Biochemist: The target is prephenate dehydrogenase from Paraferrimonas: MATDTVLAQIRASLQTAYRQVHDADKTLEQLGQKGHANFGKIFKADQGFTAESNRFMPYLEEVVSDYDKLAASEQLDPEQLKPLVSKLGLLLNTLAQFKQQLSGAQKSQS

The starting minibinder is: DFDKEFLKAVFERFENILEALEEAAEENKGNEELARFFEEVYEEFLKFNEEAKERIREAEKKSQ

A model of the two together, with the target as the first chain:
Amino acid sequence: MATDTVLAQIRASLQTAYRQVHDADKTLEQLGQKGHANFGKIFKADQGFTAESNRFMPYLEEVVSDYDKLAASEQLDPEQLKPLVSKLGLLLNTLAQFKQQLSGAQKSQS
Amino acid sequence: DFDKEFLKAVFERFENILEALEEAAEENKGNEELARFFEEVYEEFLKFNEEAKERIREAEKKSQ
């Protein structure tokens, strides 16, 4: 069924995120140890997350929790699916941007 | 040789989600509310996919 496929693709995306979140949080920890200023919260309060953290893992855990609730249902609840997918998309894009900035000479643009 | 592979993986994940949402809308054509819901989620998620595609394009441009 197409709804099973939606859940499977969301799960695969979360699995893709786990390693990268772990690596990103390790990098953030190392940057803090080198005397850089503490980083603020990764996401603003109006971006849909209830977590508030200067690390990625708590946000991933929130999306995983949302996924577990949705997957426990026998049908996709529209009110649960939309915020889950929005948070997932935001998390993965932000993680990708972070890693790109770390690995490249990503210049500031004015 | 930096994480272009991860950028592409994110894009592939978003494309797979979009395809699944499109199929869910198609399978539920007989339920207009549900089909419209999947189409709305598809349209919202498409924005994330375009961001991922642009990030890949920028990375390829800098590797010249």
């Amino acid at each position: 069924m197409a709804t099973d496929t939606v859940l499977a693709q969301i799960r695969a995306s979360l699995q893709t995120a786990y390693r990268q979140v772990h690596d990103a949080d390790k990098t953030l920890e190392q940057l803090g140890q080198k005397g850089h200023a503490n980083f603020g919260k990764i996401f603003k309060a109006d971006q849909g997350f209830t977590a508030e953290s200067n690390r990625f893992m708590p946000y991933l855990e929130e999306v995983v929790s949302d996924y577990d609730k949705l997957a426990a249902s026998e049908q996709l609840d529209p009110e649960q699916l939309k915020p889950l997918v929005s948070k997932l998309g935001l998390l993965l894009n932000t993680l990708a941007q972070f890693k790109q900035q770390l690995s490249g000479a990503q210049k500031s643009q004015s | 040789d930096f994480d272009k592979e991860f950028l592409k993986a994110v894009f592939e994940r978003f494309e797979n989600i979009l395809e699944a949402l499109e199929e869910a809308a198609e399978e539920n054509k007989g339920n207009e509310e549900l089909a419209r819901f999947f189409e709305e989620v598809y349209e919202e998620f498409l924005k994330f996919n375009e961001e991922a595609k642009e990030r890949i394009r920028e990375a390829e441009k800098k590797s010249q």

Structural biologist: All structures and outcomes here are computed predictions, not measurements.

Biochemist: Would the binder variant V10I/R13S be preferred over the starting sequence?

Structural biologist: No, the start is predicted to bind better and remains the parent sequence. I10 reaches more of the target, but the short S13, though hydrogen-bonded to target S13, loses arginine's contacts with target Q9, A12 and T16. That loss may outweigh the gain.

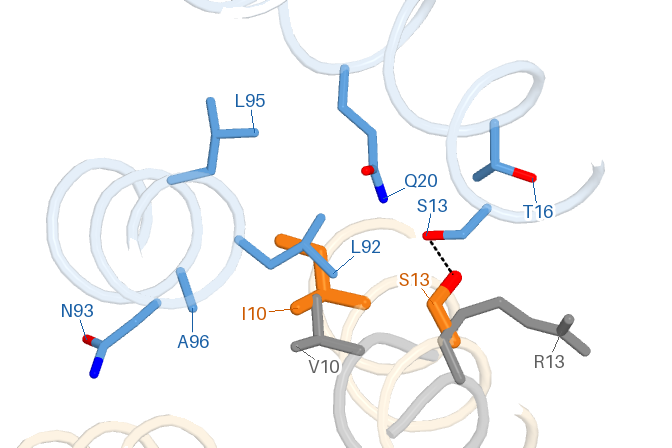
V10I/R13S near target S13 and L92, with old side chains gray, new ones orange and target residues blue. Only one of the repeated predictions is pictured each time, with dashes for its possible hydrogen bonds; the discussion ignores those that don't recur across predictions.

Biochemist: How does L7Y/E44D affect recognition of the target?

Structural biologist: Predicted recognition suffers greatly, and no reliable binding arrangement emerges. L7 rested on target A96, while E44 grazed target K82. Tyrosine may be too bulky there, but either swap could be responsible.

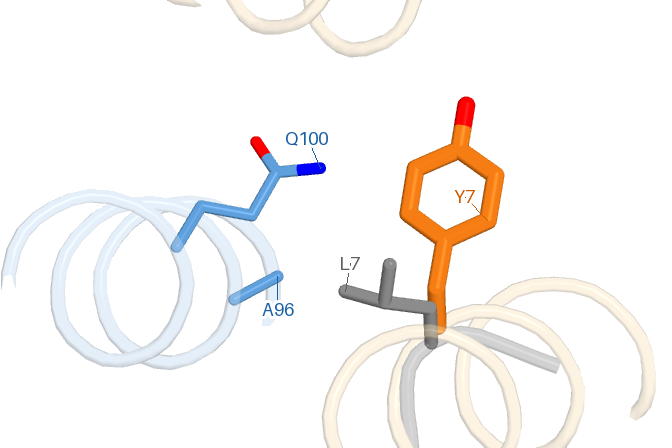
L7Y beside target A96 and Q100.

Biochemist: Does F14I/A24Q strengthen or weaken the complex?

Structural biologist: It sharply weakens the modelled complex, leaving the binder's placement uncertain. F14 lay against target G89, L92 and N93, a surface isoleucine may cover poorly. Glutamine also adds bulk near target A2 and V6.

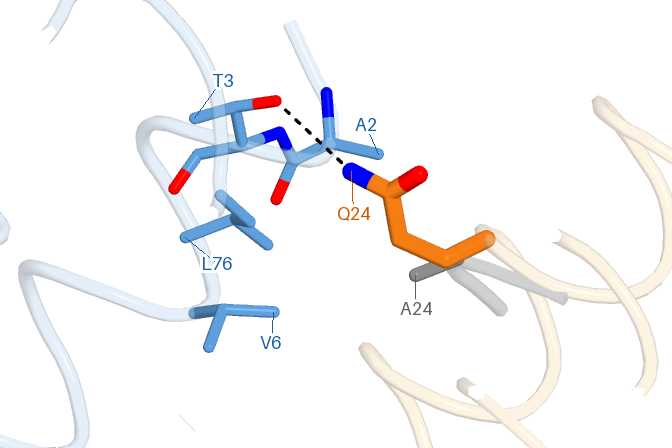
A24Q near target A2, V6 and L76.

Biochemist: True or false: F37G/A59Y makes a weaker binder.

Structural biologist: False, predicted binding is far stronger, and this becomes the parent sequence. G37 gives up the ring's packing against target P78 and L81, while binder L34 and F38 settle onto target P78. Y59, like alanine, only brushes target Q100. Removing the ring may let its neighbours fit better, though neither swap is tested alone.

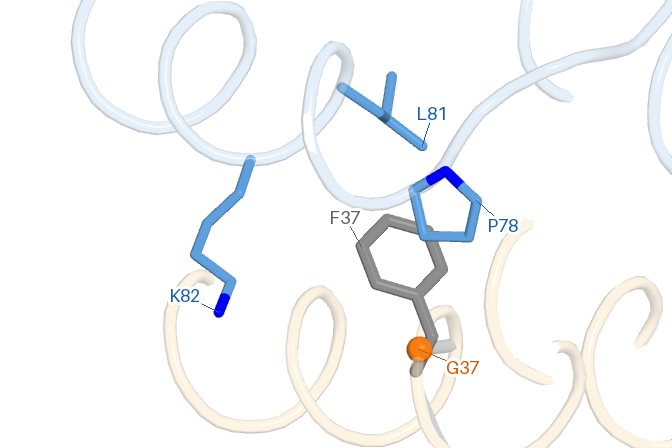
F37G beside target P78, L81 and K82.

Biochemist: Would F6L/F14R be preferred over that parent sequence?

Structural biologist: No, the parent is predicted to bind far better. L6 loses most of phenylalanine's contact with target Q20, L95, A96 and K99. R14 hydrogen-bonds to target N93 but leaves target G89. Both sites probably suit broad, nonpolar rings.

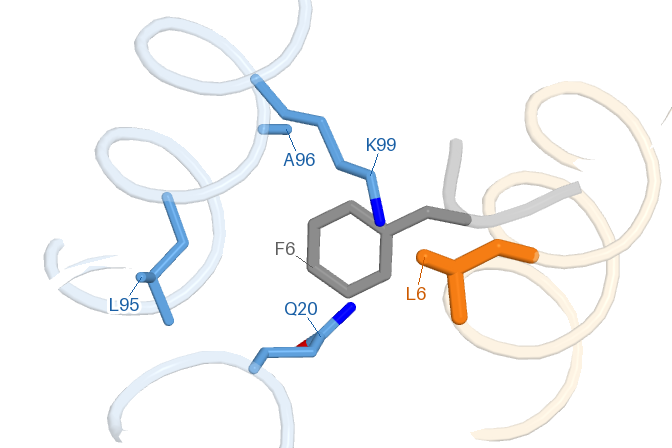
F6L near target Q20, L95, A96 and K99.

Biochemist: Could you help me understand the effect of N16E/E51L?

Structural biologist: Computed recognition suffers badly. E16 still meets target Q9, and L51 still meets target N93, but leucine cannot make glutamate's hydrogen bond. A polar partner may suit that target amide better.

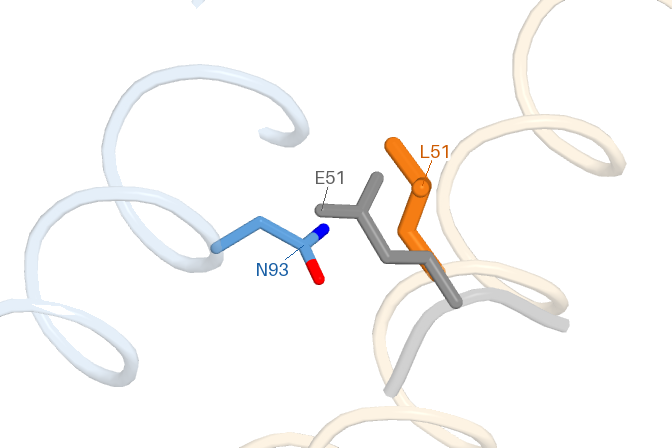
E51L beside target N93.

Biochemist: Does E23R/F48M strengthen or weaken binding?

Structural biologist: It greatly weakens predicted binding. M48 keeps the packing against target S86, G89 and L90, but the backbone hydrogen bond to target N93 disappears. Position 23 hardly meets target A2 either way, although its charge reversal could matter.

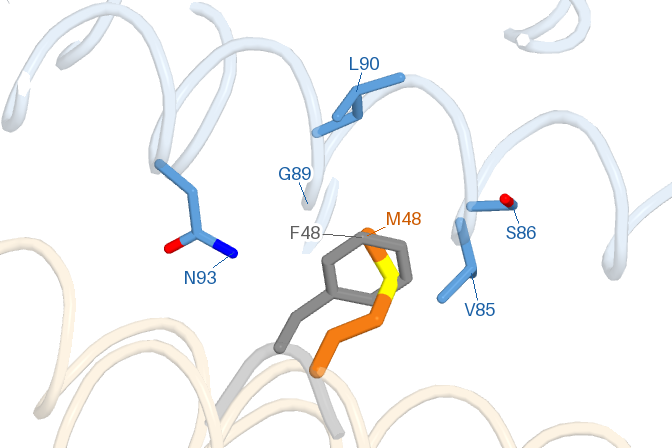
F48M near target S86, G89, L90 and N93.

Biochemist: True or false: D3A/L7M weakens binding.

Structural biologist: False, predicted binding improves, and both swaps join the parent sequence. A3 trades a hydrogen bond with target S103 for packing against target K99, and position 7 shifts from target A96 to Q100. Binder R13 and R55 regain hydrogen bonds to target Q9 and N93, respectively, which may contribute.

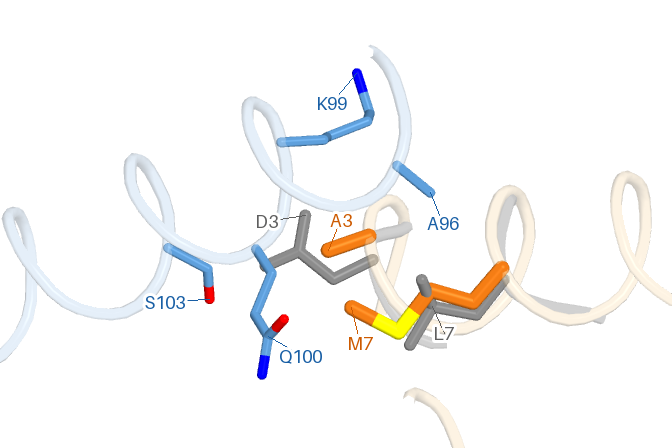
D3A/L7M near target A96, K99, Q100 and S103.

Biochemist: Would F11R/K62A engage the target better?

Structural biologist: No, predicted binding is about the same, so the parent sequence stays. Neither position touches the target consistently, before or after.

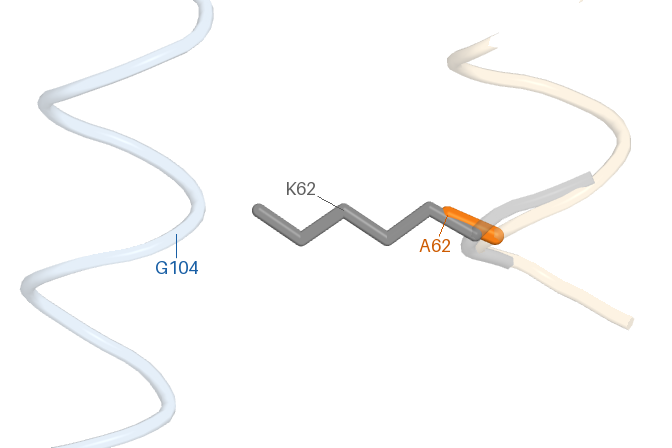
K62A near target G104.

Biochemist: I wonder what E23K/E51L does to recognition.

Structural biologist: Predicted recognition drops steeply. K23 still skims target A2 and L51 still touches target N93, but binder F14 loses that asparagine and R55 loses target A96. Both losses also accompanied the earlier E51L design, casting suspicion on leucine without isolating it.

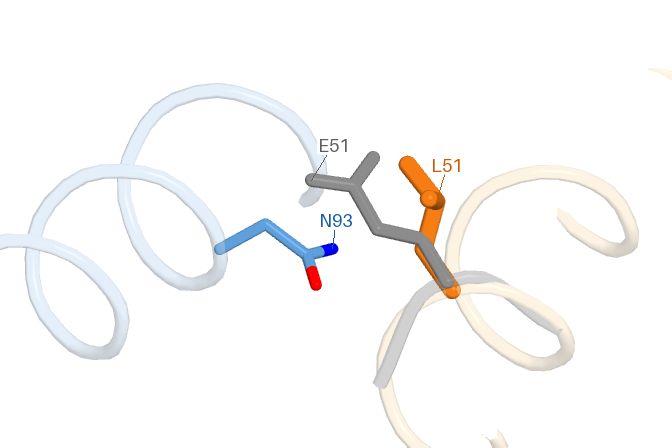
E51L next to target N93.

Biochemist: Does F38K/F48N tighten or loosen the complex?

Structural biologist: It is predicted to loosen it severely, with no dependable pose. F38 covered target T3, L76, P78 and L81, and F48 covered target S86, G89 and L90. Polar replacements probably suit these largely nonpolar patches poorly.

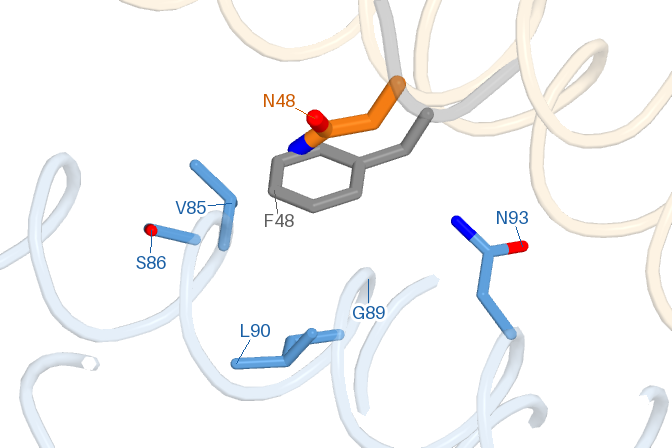
F48N near target S86, G89, L90 and N93.

Biochemist: True or false: A9E/N16D gives a weaker binder.

Structural biologist: False, computed binding barely shifts, and the parent sequence stays. Unlike alanine, E9 hydrogen-bonds to target T16 and forms a salt bridge with target R19, while D16 keeps target Q9. The new polar contacts may only repay the cost of shedding water.

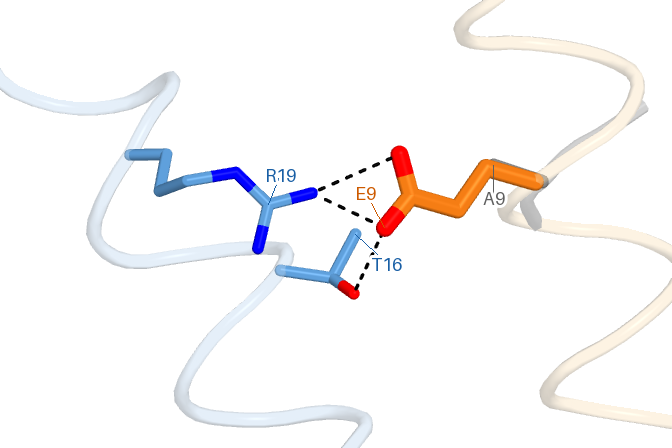
A9E beside target T16 and R19.

Biochemist: Would F2R/F45Y be preferred?

Structural biologist: No, the parent sequence is expected to bind better. Y45 keeps target V85 and adds target G89. Position 2, previously without a stable contact, forms a salt bridge with target D23 but approaches the positive target K99. Repulsion, or burying tyrosine's hydroxyl, could be the cost.

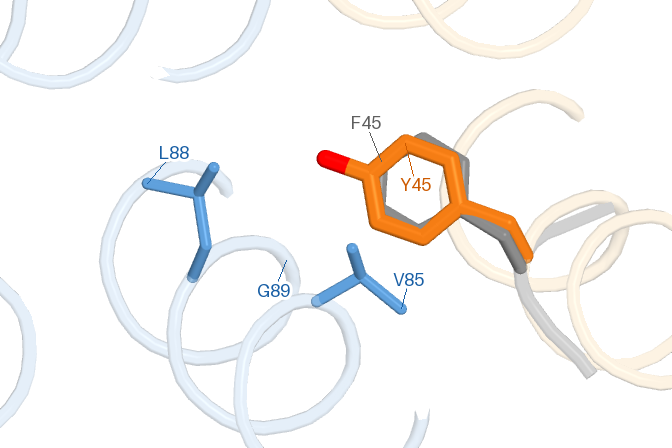
F45Y near target V85, L88 and G89.

Biochemist: What does A3Y/F14S do to recognition?

Structural biologist: Modelled recognition suffers heavily. Y3 keeps target K99 and adds target Q100, but S14 loses the ring's hold on target G89, L92 and N93. Glycine leaves room on a helix surface, which serine is probably too small to fill.

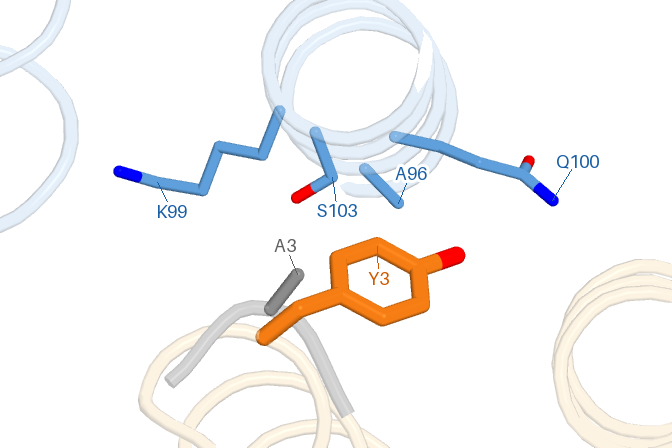
A3Y near target K99 and Q100.

Biochemist: Does F2Y/F38V strengthen or weaken the complex?

Structural biologist: Neither, in the predictions, so the parent sequence stands. Y2 just reaches target K99, while V38 keeps only faint contact with target L76 and P78. Despite its broad packing, the F38 ring appears dispensable here.

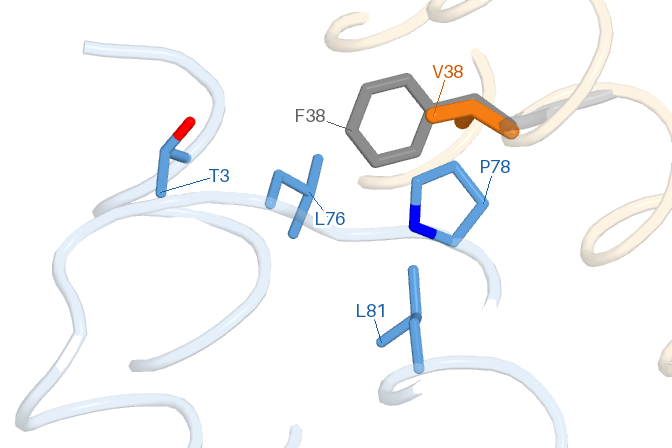
F38V near target T3, L76, P78 and L81.

Biochemist: True or false: A20L/A24L weakens binding.

Structural biologist: True, predicted binding is much weaker. The leucines add contacts, including target Q9 and L76, but binder I17 loses target Q9, L21 loses target V6, and E27 loses its hydrogen bond to the target A2 backbone. The extra bulk may prop the helices apart.

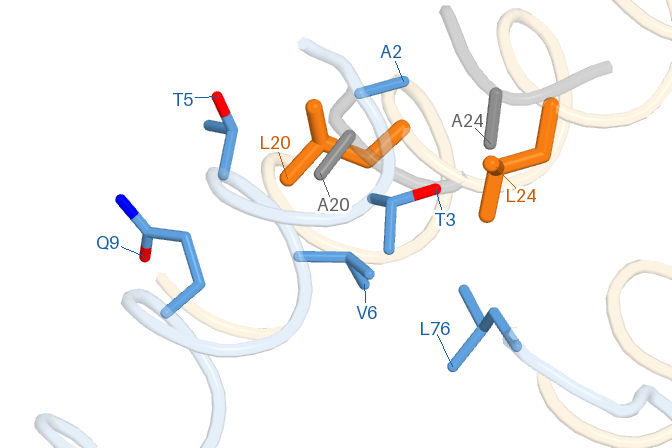
A20L/A24L near target A2, V6, Q9 and L76.

Biochemist: Would F6Q/A24M be favored over the parent sequence?

Structural biologist: No, the parent is far ahead in predicted binding. Q6 abandons the patch around target L95 and merely grazes target T16. M24 packs more extensively than alanine, against target A2, T3 and L76. Ring loss and crowding are both plausible causes.

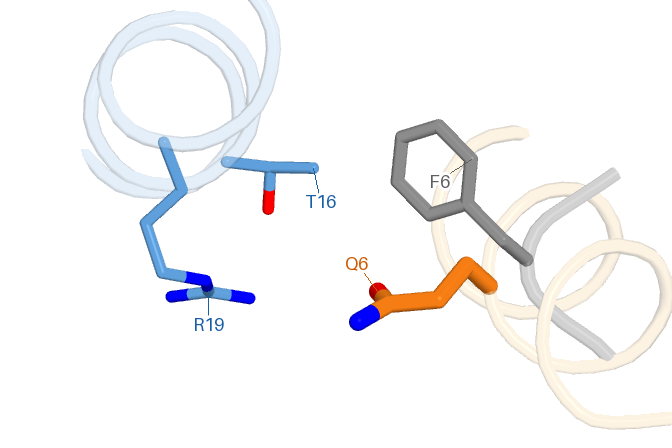
F6Q near target T16 and R19, with the old binder laid onto the new pose.

Biochemist: How does recognition respond to F2Y/A52T?

Structural biologist: It is predicted to suffer. Y2 makes no lasting contact. T52 hydrogen-bonds to target N93, which alanine scarcely touched, while binder F14 and E51 lose that residue. The new bond may displace more useful contacts.

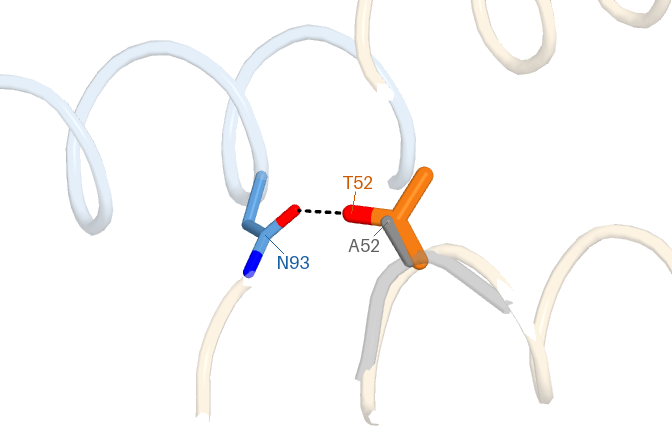
A52T beside target N93.

Biochemist: Does F48L/R55K strengthen or weaken the complex?

Structural biologist: It greatly weakens the modelled complex. L48 loses target L90, and both positions lose hydrogen bonds to target N93. Where arginine spanned target A96, Q97 and Q100, lysine only brushes target Q97. Keeping hydrophobicity and charge is apparently not enough.

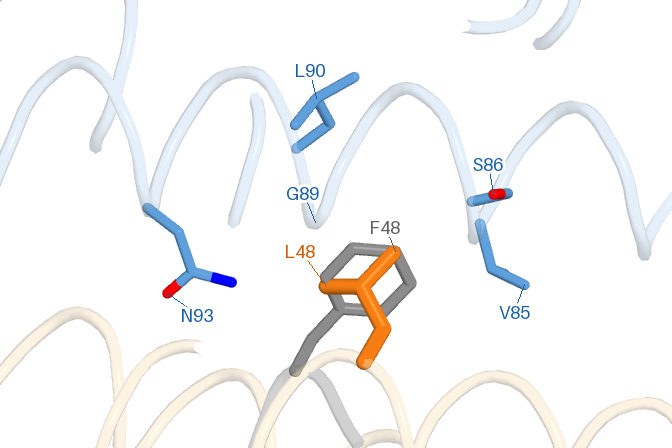
F48L near target S86, G89, L90 and N93.

Biochemist: Which design is best overall?

Structural biologist: The one carrying D3A/L7M/F37G/A59Y, with a confidently modelled interface and far better predicted binding than the start: DFAKEFMKAVFERFENILEALEEAAEENKGNEELARGFEEVYEEFLKFNEEAKERIREYEKKSQ

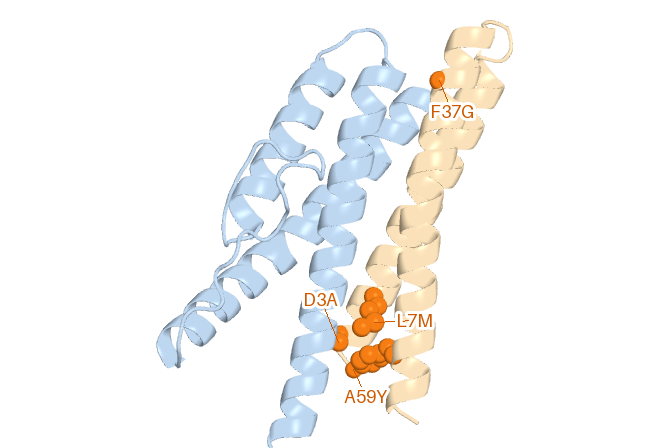
The final complex, with the target pale blue, the binder pale orange and side chains that differ from the start as orange spheres.

Biochemist: What does this target want from a binder?

Structural biologist: Because the swaps come in pairs, individual preferences are inferences. The predictions favor phenylalanine at binder positions 6, 14 and 48, along the target helix from S86 to K99. They also favor long polar side chains, with R13 reaching target Q9, and E51 and R55 meeting target N93. The binder pairs A3/M7 and G37/Y59 are each best kept together.

Binder positions 20, 24 and 52 seem best left small, whereas 11 and 62 tolerate change and 38 accepts valine. The predictions argue against replacing the three central rings, adding bulk against the target's N-terminal helix, or disturbing the contacts around target N93, even to gain a new hydrogen bond.